The target is a DUF4357 domain-containing protein from Nocardiaceae.

Target sequence: MGRKPAEDMQLLLRLGLLKPSQVLRFPQPRKGLTHKAIVESDGTLRFQNTRYHSPTGAANAAAGTSNNGWLAWRLADGRNLDALRAKARKEMKRK

Starting minibinder: SNEANMTPGQLRFRRFRRRMRKAVRKVIKENPGLSPEELAKKFQKKYMKKFRKDMQGMKMGPQQFYETALDVVKSEL

This is the structural model for those sequences.
């Protein structure tokens, strides 16, 4: 969980670690569900036709209970958004 | 997606967010010029008790309530 989640999502887009229109998946295996959200160009996530300004907002809407969206939302390769955020921060420190 | 394809938890959260949005609009109107973070904090102070049952049903603590309010504030600004 970040203090400024919109800035972190925008950083991931700026660095090319996320793409606009990319589909993220949130599996709930015990419930037999996998939720999908779409990354928007402004760094918001669209879930069921609502824009959420943080990954946690979208994850809470998907699960109907509190979640850490940085851990919940995954790329197709299995990495979650928090792993991408860690990579982005490492890339920014290289300079 | 329409409501027919939502889980009961998803419907509960959607209705909660809709109720929160109405109250957030009042806080924004009453506090012109505050940042989204300041507005969400004022909203939390004024309204969190009113949403206690919603929070319990969604296992939402005070920090998650604040983050939800901030999301709604950003959507309304």
């Amino acid at each position: 969980m970040g203090r400024k989640p919109a800035e972190d999502m925008q950083l991931l887009l700026r660095l090319g670690l996320l793409k606009p229109s990319q589909v993220l998946r949130f599996p709930q295996p015990r419930k037999g569900l996998t939720h999908k959200a779409i990354v928007e160009s402004d760094g918001t996530l669209r879930f069921q036709n609502t824009r959420y300004h943080s990954p946690t907002g979208a994850a809470n809407a998907a699960a109907g209970t509190s979640n850490n969206g940085w851990l919940a939302w995954r790329l197709a390769d299995g990495r979650n958004l928090d792993a991408l955020r860690a990579k982005a921060r490492k890339e920014m420190k290289r300079k | 997606s329409n409501e027919a394809n939502m889980t009961p938890g998803q419907l509960r959260f959607r209705r909660f967010r809709r109720r929160m949005r109405k109250a957030v609009r009042k806080v924004i109107k009453e506090n012109p010029g505050l940042s989204p973070e300041e507005l969400a904090k004022k909203f939390q102070k004024k309204y969190m008790k009113k949403f206690r049952k919603d929070m319990q049903g969604m296992k939402m603590g005070p920090q998650q309530f604040y983050e939800t309010a901030l999301d709604v504030v950003k959507s309304e600004l």

All structures and binding effects described here are predicted by computation, and none has been measured.

## Variant 1

R17→P/K59→Y is predicted to be very harmful. In the starting design, our first parent, binder R17 lies against target Y52, and the backbone of binder K59 hydrogen-bonds to target S66. The variant has no reliable bound pose. Proline lacks a backbone NH and may disrupt the first helix, but we cannot separate its effect from the tyrosine's.

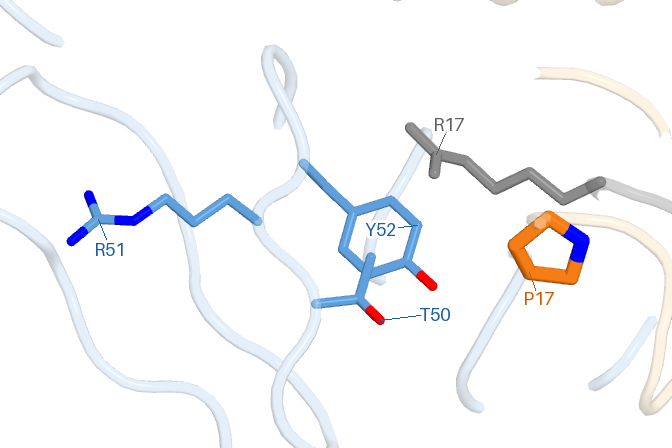
R17→P, overlaid on the parent's pose near target T50, R51 and Y52, with the old side chain gray, the new one orange and target residues blue. Dashes in these pictures mark polar contacts in a single prediction; only those that persist from model to model count as bonds in the text.

## Variant 2

F16→M is predicted to be helpful, and it becomes the parent. Neither side chain at this first-helix position keeps in touch with the target, and binder R12 even loses its hydrogen bond to the backbone of target G64. The contacts do not explain the gain; flexible methionine may simply fit better within the binder.

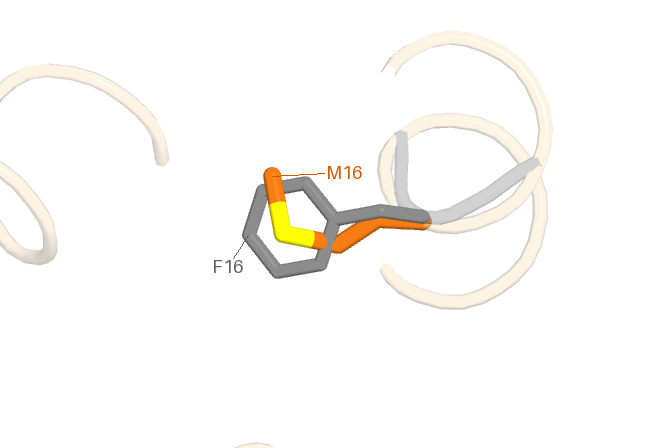
F16→M, with no target residue near enough to show.

## Variant 3

K74→Q is predicted to be harmless, with no gain, so the parent stays. Lysine and glutamine both rest against target H53 from the binder's third helix. This contact apparently does not need a positive charge.

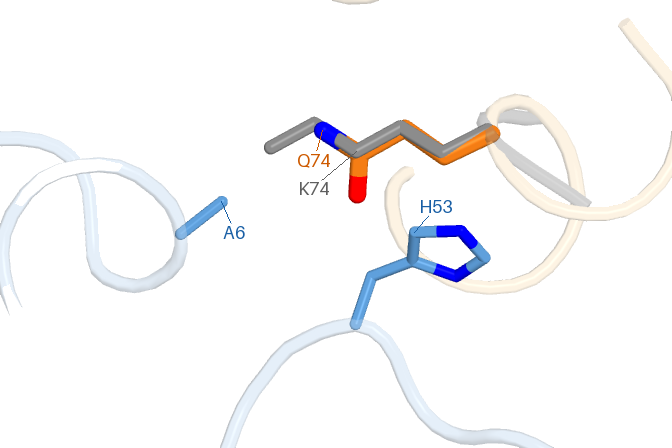
K74→Q beside target A6 and H53.

## Variant 4

The prediction for M58→L is harmful. Binder M58, in the second helix, uses its backbone to hydrogen-bond to target T65 and S66. Leucine loses both bonds and sits against target G64, while binder Q64 settles against target S66. In this parent, the branched side chain may shift the backbone away from the target's loop.

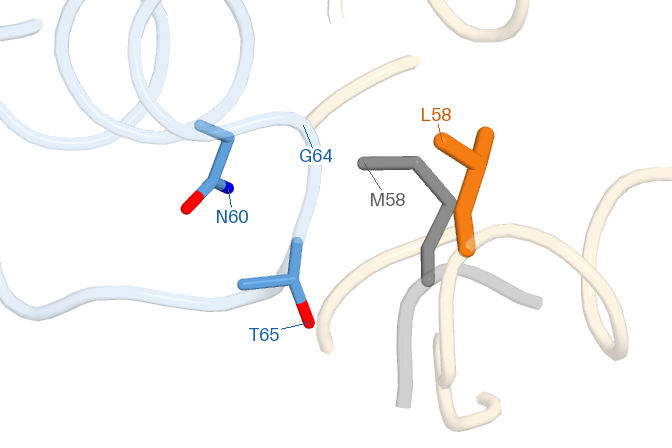
M58→L near target N60, G64 and T65.

## Variant 5

Together, F13→T/K74→R are predicted to be very harmful. Binder F13, in the first helix, covers target N60 and A61, whereas the small threonine reaches only A61. Arginine at 74 keeps the contact with target H53. Binder M58 gains contact with target N60 but loses its bond to T65. Loss of the ring is a plausible cause, though the pair does not isolate it.

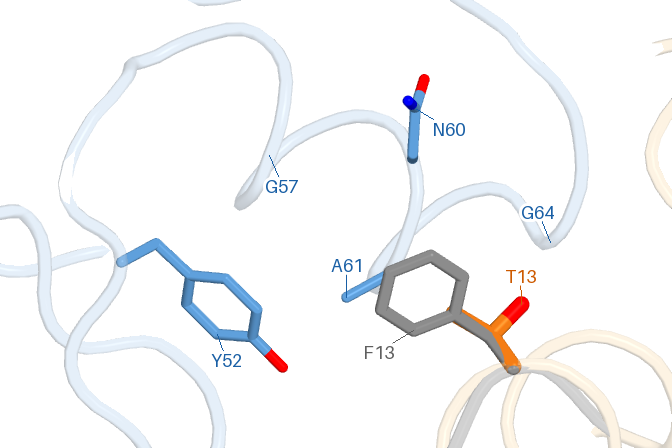
F13→T among target Y52, G57, N60, A61 and G64.

## Variant 6

G57→S is predicted to be harmless but is not kept. Neither residue at this position in the binder's second helix holds a contact with the target. A salt bridge appears elsewhere, between binder E37 and target K4, without a net benefit.

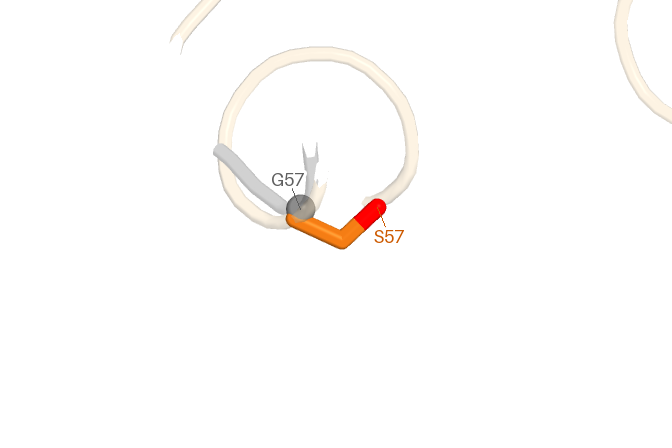
G57→S, with no target residue in range.

## Variant 7

On its own, Q10→L is predicted to be very harmful, leaving no dependable pose. Binder Q10, in the first helix, hydrogen-bonds to target Q48 and the backbone of A62, and also rests on A62. Leucine is similar in size but cannot form side-chain hydrogen bonds, which suggests that the polar amide matters here.

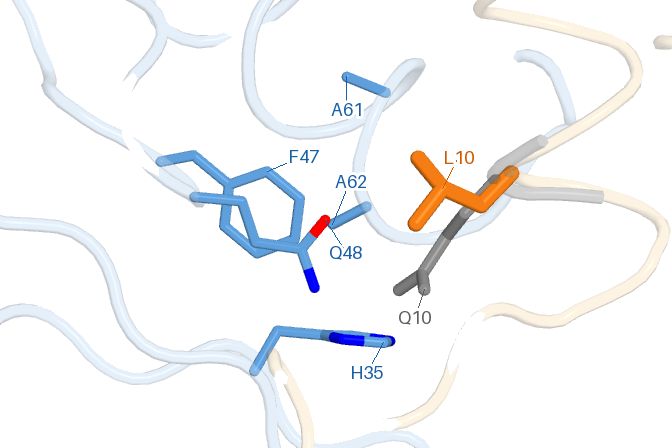
Q10→L near target H35, F47, Q48, A61 and A62.

## Variant 8

For M58→H/M60→Q, the predicted effect is very harmful. Histidine at 58 retains the backbone pairing with target S66 but trades the bond to T65 for one to the backbone of G64. In the following binder loop, M60 only grazes target S66, glutamine makes no lasting contact, and K59 loses its bond to S66. Replacing two nonpolar side chains with polar ones may unsettle this segment, and either could be responsible.

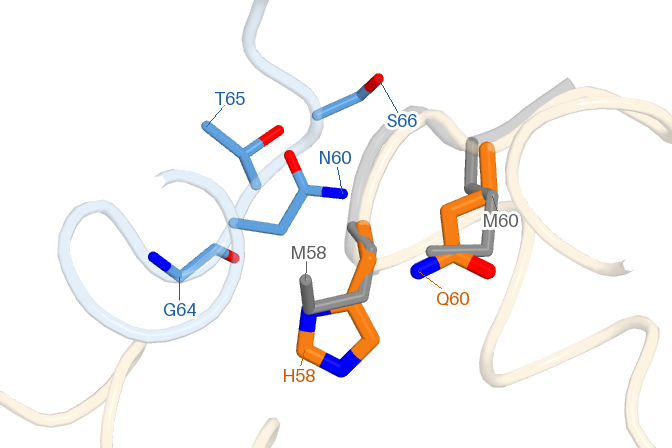
M58→H/M60→Q by target N60, G64, T65 and S66.

## Variant 9

V27→L/Q64→N is predicted to be helpful, and both substitutions enter the parent. Position 27, in the first helix, has no stable target contact either way. In the third helix, binder Q64 only brushes target S66, but the shorter asparagine nestles against it and hydrogen-bonds to target N60, S66 and the backbone of N67.

Binder E67 and R12 also gain bonds to target T56 and G64, respectively, while binder Q10 loses its bond to target Q48 and binder M58 its bond to target T65. The asparagine's network is an attractive explanation, but the leucine may contribute too.

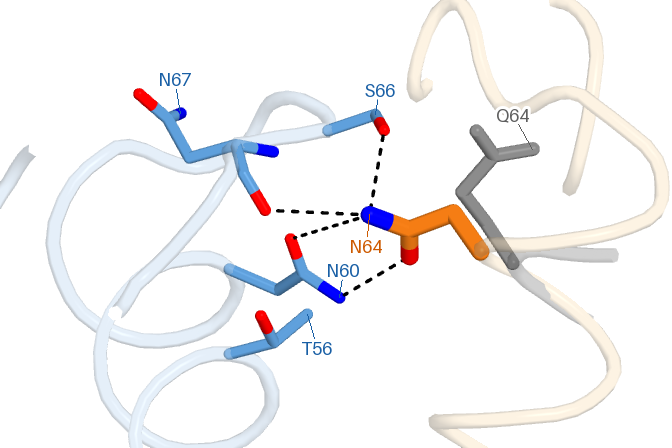
Q64→N among target T56, N60, S66 and N67.

## Variant 10

F13→Y is predicted to be harmful. Both rings lie on target N60 and A61, although binder M58 now loses contact with target N60. The added hydroxyl finds no hydrogen bond on the target, so it may bring bulk and polarity without compensation.

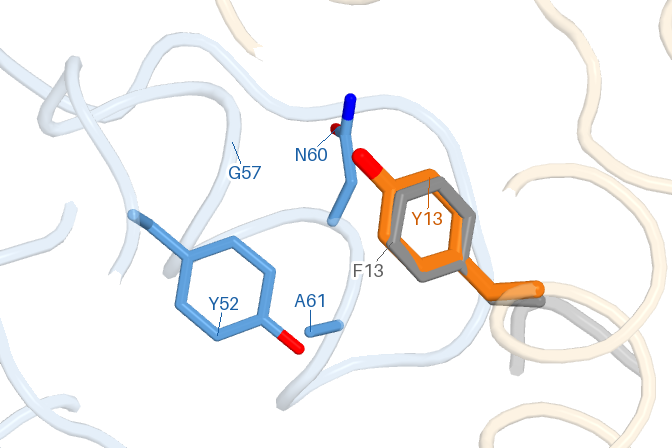
F13→Y beside target Y52, G57, N60 and A61.

## Variant 11

In the current parent, M58→L is predicted to be harmless, though it is not adopted. Methionine spans target N60, G64 and T65. Leucine touches only T65 of these, but bonds to it through the backbone and preserves the pairing with S66. Elsewhere, the binder gains contacts with target P5 and A6 and loses bonds to G64 and S54. The surviving S66 pairing may explain the contrast with variant 4: a substitution's effect depends on its background.

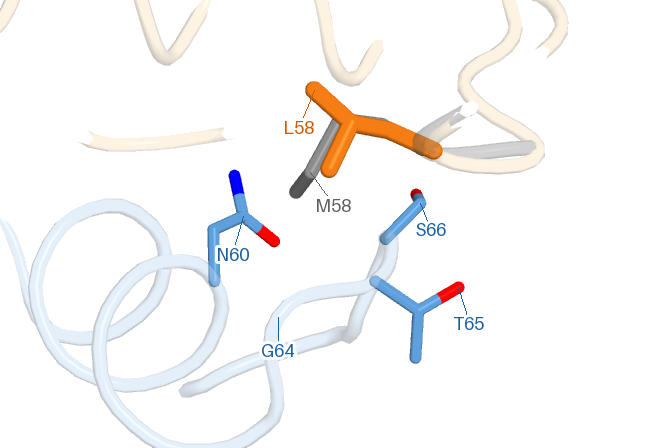
M58→L against target N60, G64, T65 and S66.

## Variant 12

The combination N64→P/D71→S is predicted to be very harmful, and no trustworthy pose emerges. Binder N64 had bonded to target N60, S66 and N67, while binder D71 had lain against target Y52 and H53 and bonded to H53 and S54. Proline cannot supply the amide's bonds, and serine lacks aspartate's reach and charge. Either loss from the third helix could account for the result.

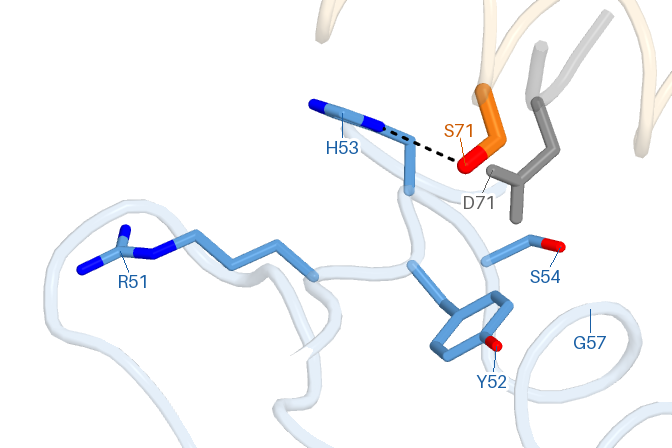
D71→S near target R51, Y52, H53, S54 and G57.

## Variant 13

This time K74→Q is predicted to be helpful, and it joins the parent. Glutamine rests on target H53, as lysine does. Binder E37 and L70 gain contact with target K4 and P5, respectively, while binder D71 gives up its bonds to target S54 and its packing against H53. A small shift toward the target's N-terminal segment may underlie the gain, but the contact at 74 does not explain the difference from variant 3.

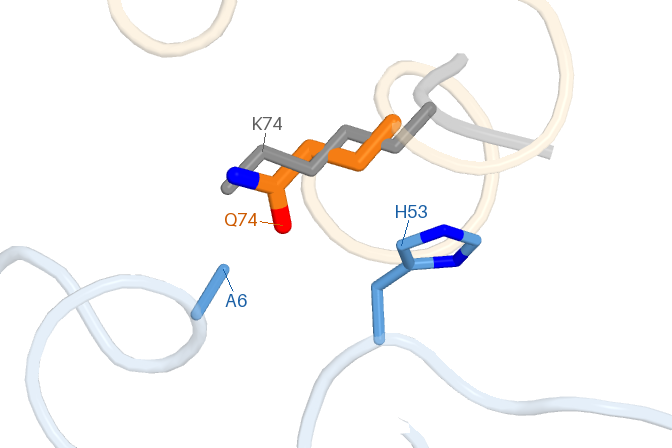
K74→Q next to target A6 and H53.

## Variant 14

G9→N/K59→A is predicted to be harmless, and the parent is unchanged. Asparagine in the first helix makes fuller contact with target G64 than glycine does, while binder M58 loses touch with target N60 and G64. At binder loop position 59, both residues merely skim target S66, so the lysine side chain seems dispensable in this setting.

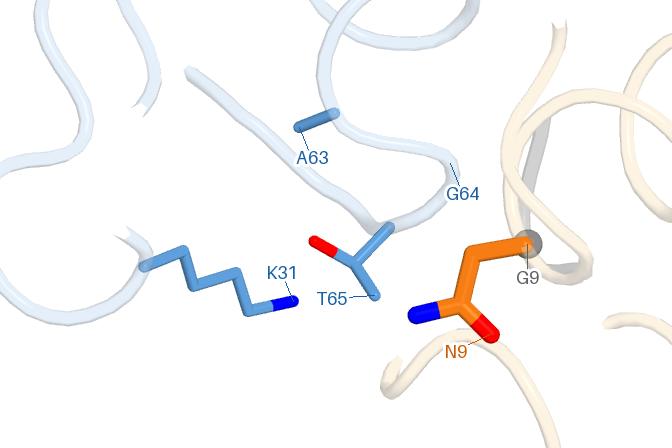
G9→N near target K31, A63, G64 and T65.

## Variant 15

The prediction for M6→R is harmless, and it is not carried forward. Binder M6, in a loop, scarcely reaches target Q48, whereas arginine lies against it and bonds to both its side chain and backbone. Binder Q10 also regains its bond to Q48. Extra hydrogen bonds need not improve a design, perhaps because they only replace bonds to water.

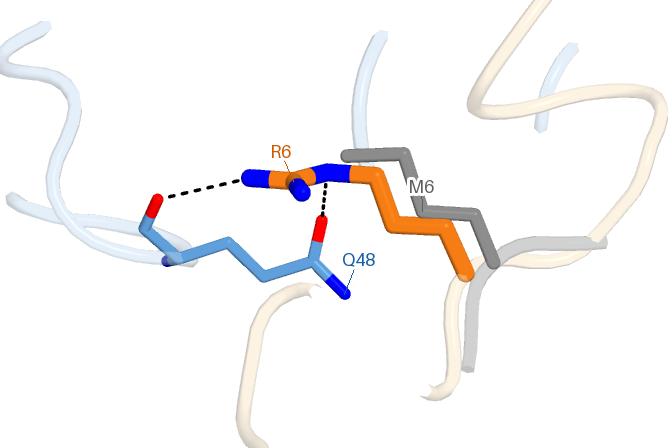
M6→R beside target Q48.

## Variant 16

F13→L is predicted to be harmful. Leucine still touches target N60 and A61, but binder M58 loses its packing against target N60, G64 and T65. Binder D71 recovers contacts with target H53 and S54, which does not make up the deficit. Taken with the threonine and tyrosine variants, this suggests that the site prefers a flat, wholly nonpolar ring.

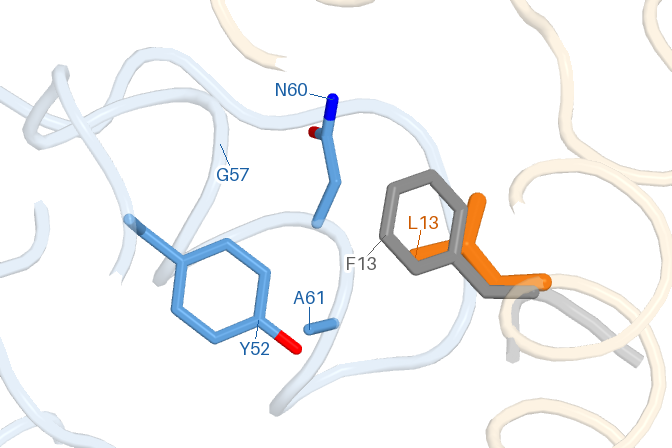
F13→L among target Y52, G57, N60 and A61.

## Variant 17

R17→K is predicted to be harmful. Lysine keeps both the positive charge and the contact with target Y52, and binder D71 gains contact with target H53, so no lost contact accounts for the result. Arginine's broad, flat guanidinium group may suit the tyrosine ring better than lysine's compact amine.

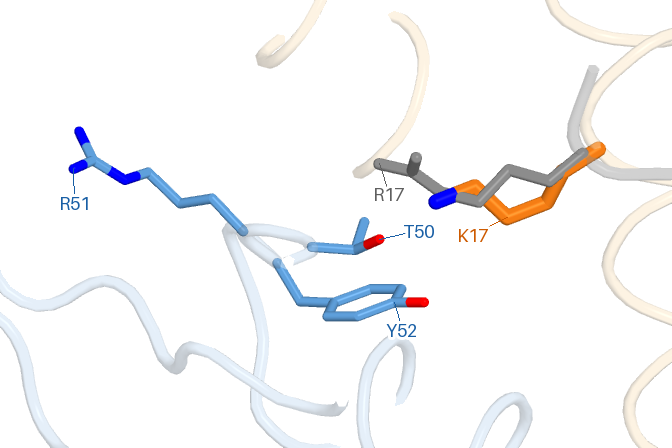
R17→K by target T50, R51 and Y52.

## Variant 18

With M58→F, the predicted effect is harmful. Phenylalanine retains the contacts with target G64, T65 and S66 and adds a backbone bond to T65, but misses N60. Binder Q10 regains its bond to target Q48. Losing N60 is unlikely to be the whole reason, since leucine loses it harmlessly in variant 11. The rigid ring may fit this loop less comfortably.

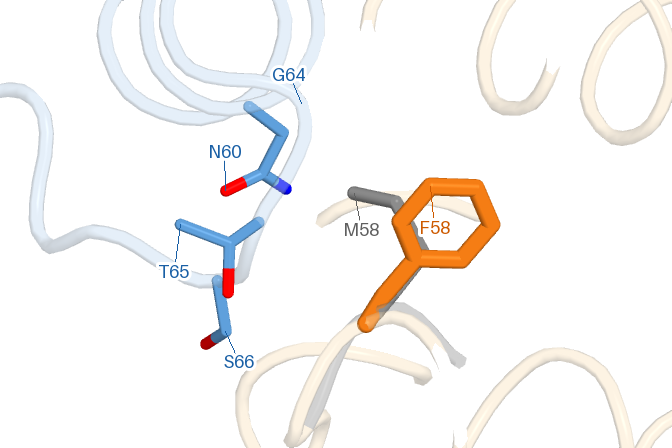
M58→F near target N60, G64, T65 and S66.

## Variant 19

N64→L/T68→I is predicted to be very harmful. Leucine still lies against target S66 but forms none of asparagine's hydrogen bonds. One helical turn along, binder T68 bonds to target N60, whereas isoleucine hardly meets it. Binder E67 also loses its bond to target T56. Together, the substitutions probably put nonpolar groups where the target needs polar partners, though their shares are unknown.

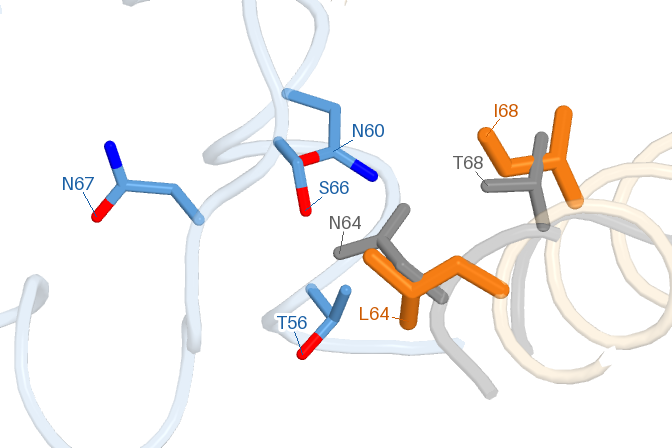
N64→L/T68→I facing target T56, N60, S66 and N67.

## The resulting design

The best design is variant 13, carrying F16→M/V27→L/Q64→N/K74→Q. It is predicted to be a large improvement on the start, with a confidently modelled interface.

Final sequence: SNEANMTPGQLRFRRMRRRMRKAVRKLIKENPGLSPEELAKKFQKKYMKKFRKDMQGMKMGPQNFYETALDVVQSEL

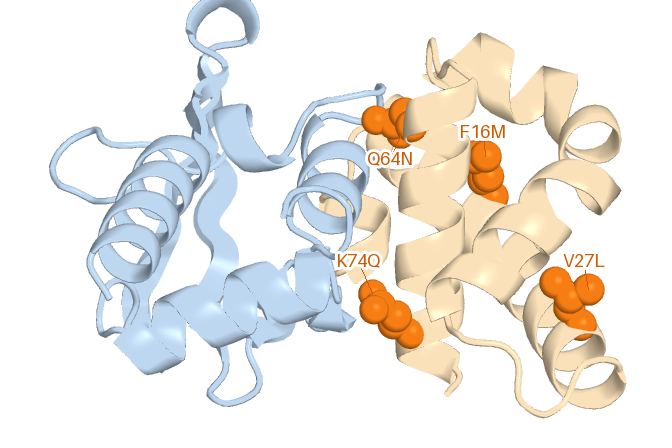
The final complex, with the target pale blue, the binder pale orange and side chains that differ from the start shown as orange spheres.

## What the predictions favor

On the binder's first helix, the predictions favor glutamine at 10 to bond to the backbone of target A62, phenylalanine at 13 over target N60 and A61, and arginine at 17 against target Y52. Even similar replacements at 13 and 17 fare worse. At binder position 58, they favor flexible methionine, with its backbone paired to target S66; leucine is tolerated only in some backgrounds.

On the third helix, they favor short polar side chains: binder N64 bonding to target N60, S66 and N67, binder T68 to target N60, and binder D71 to the backbone of target H53. The evidence for these comes from paired substitutions. Neutral glutamine at 74 does at least as well as lysine against target H53. Away from the interface, methionine at 16 is favored, and leucine at 27 accompanies a gain.

The predictions argue against proline in the contacting helices, an aromatic ring at 58, and nonpolar replacements for the hydrogen-bonding residues at 10, 64 and 68. They give no reward for the extra bonds to target Q48.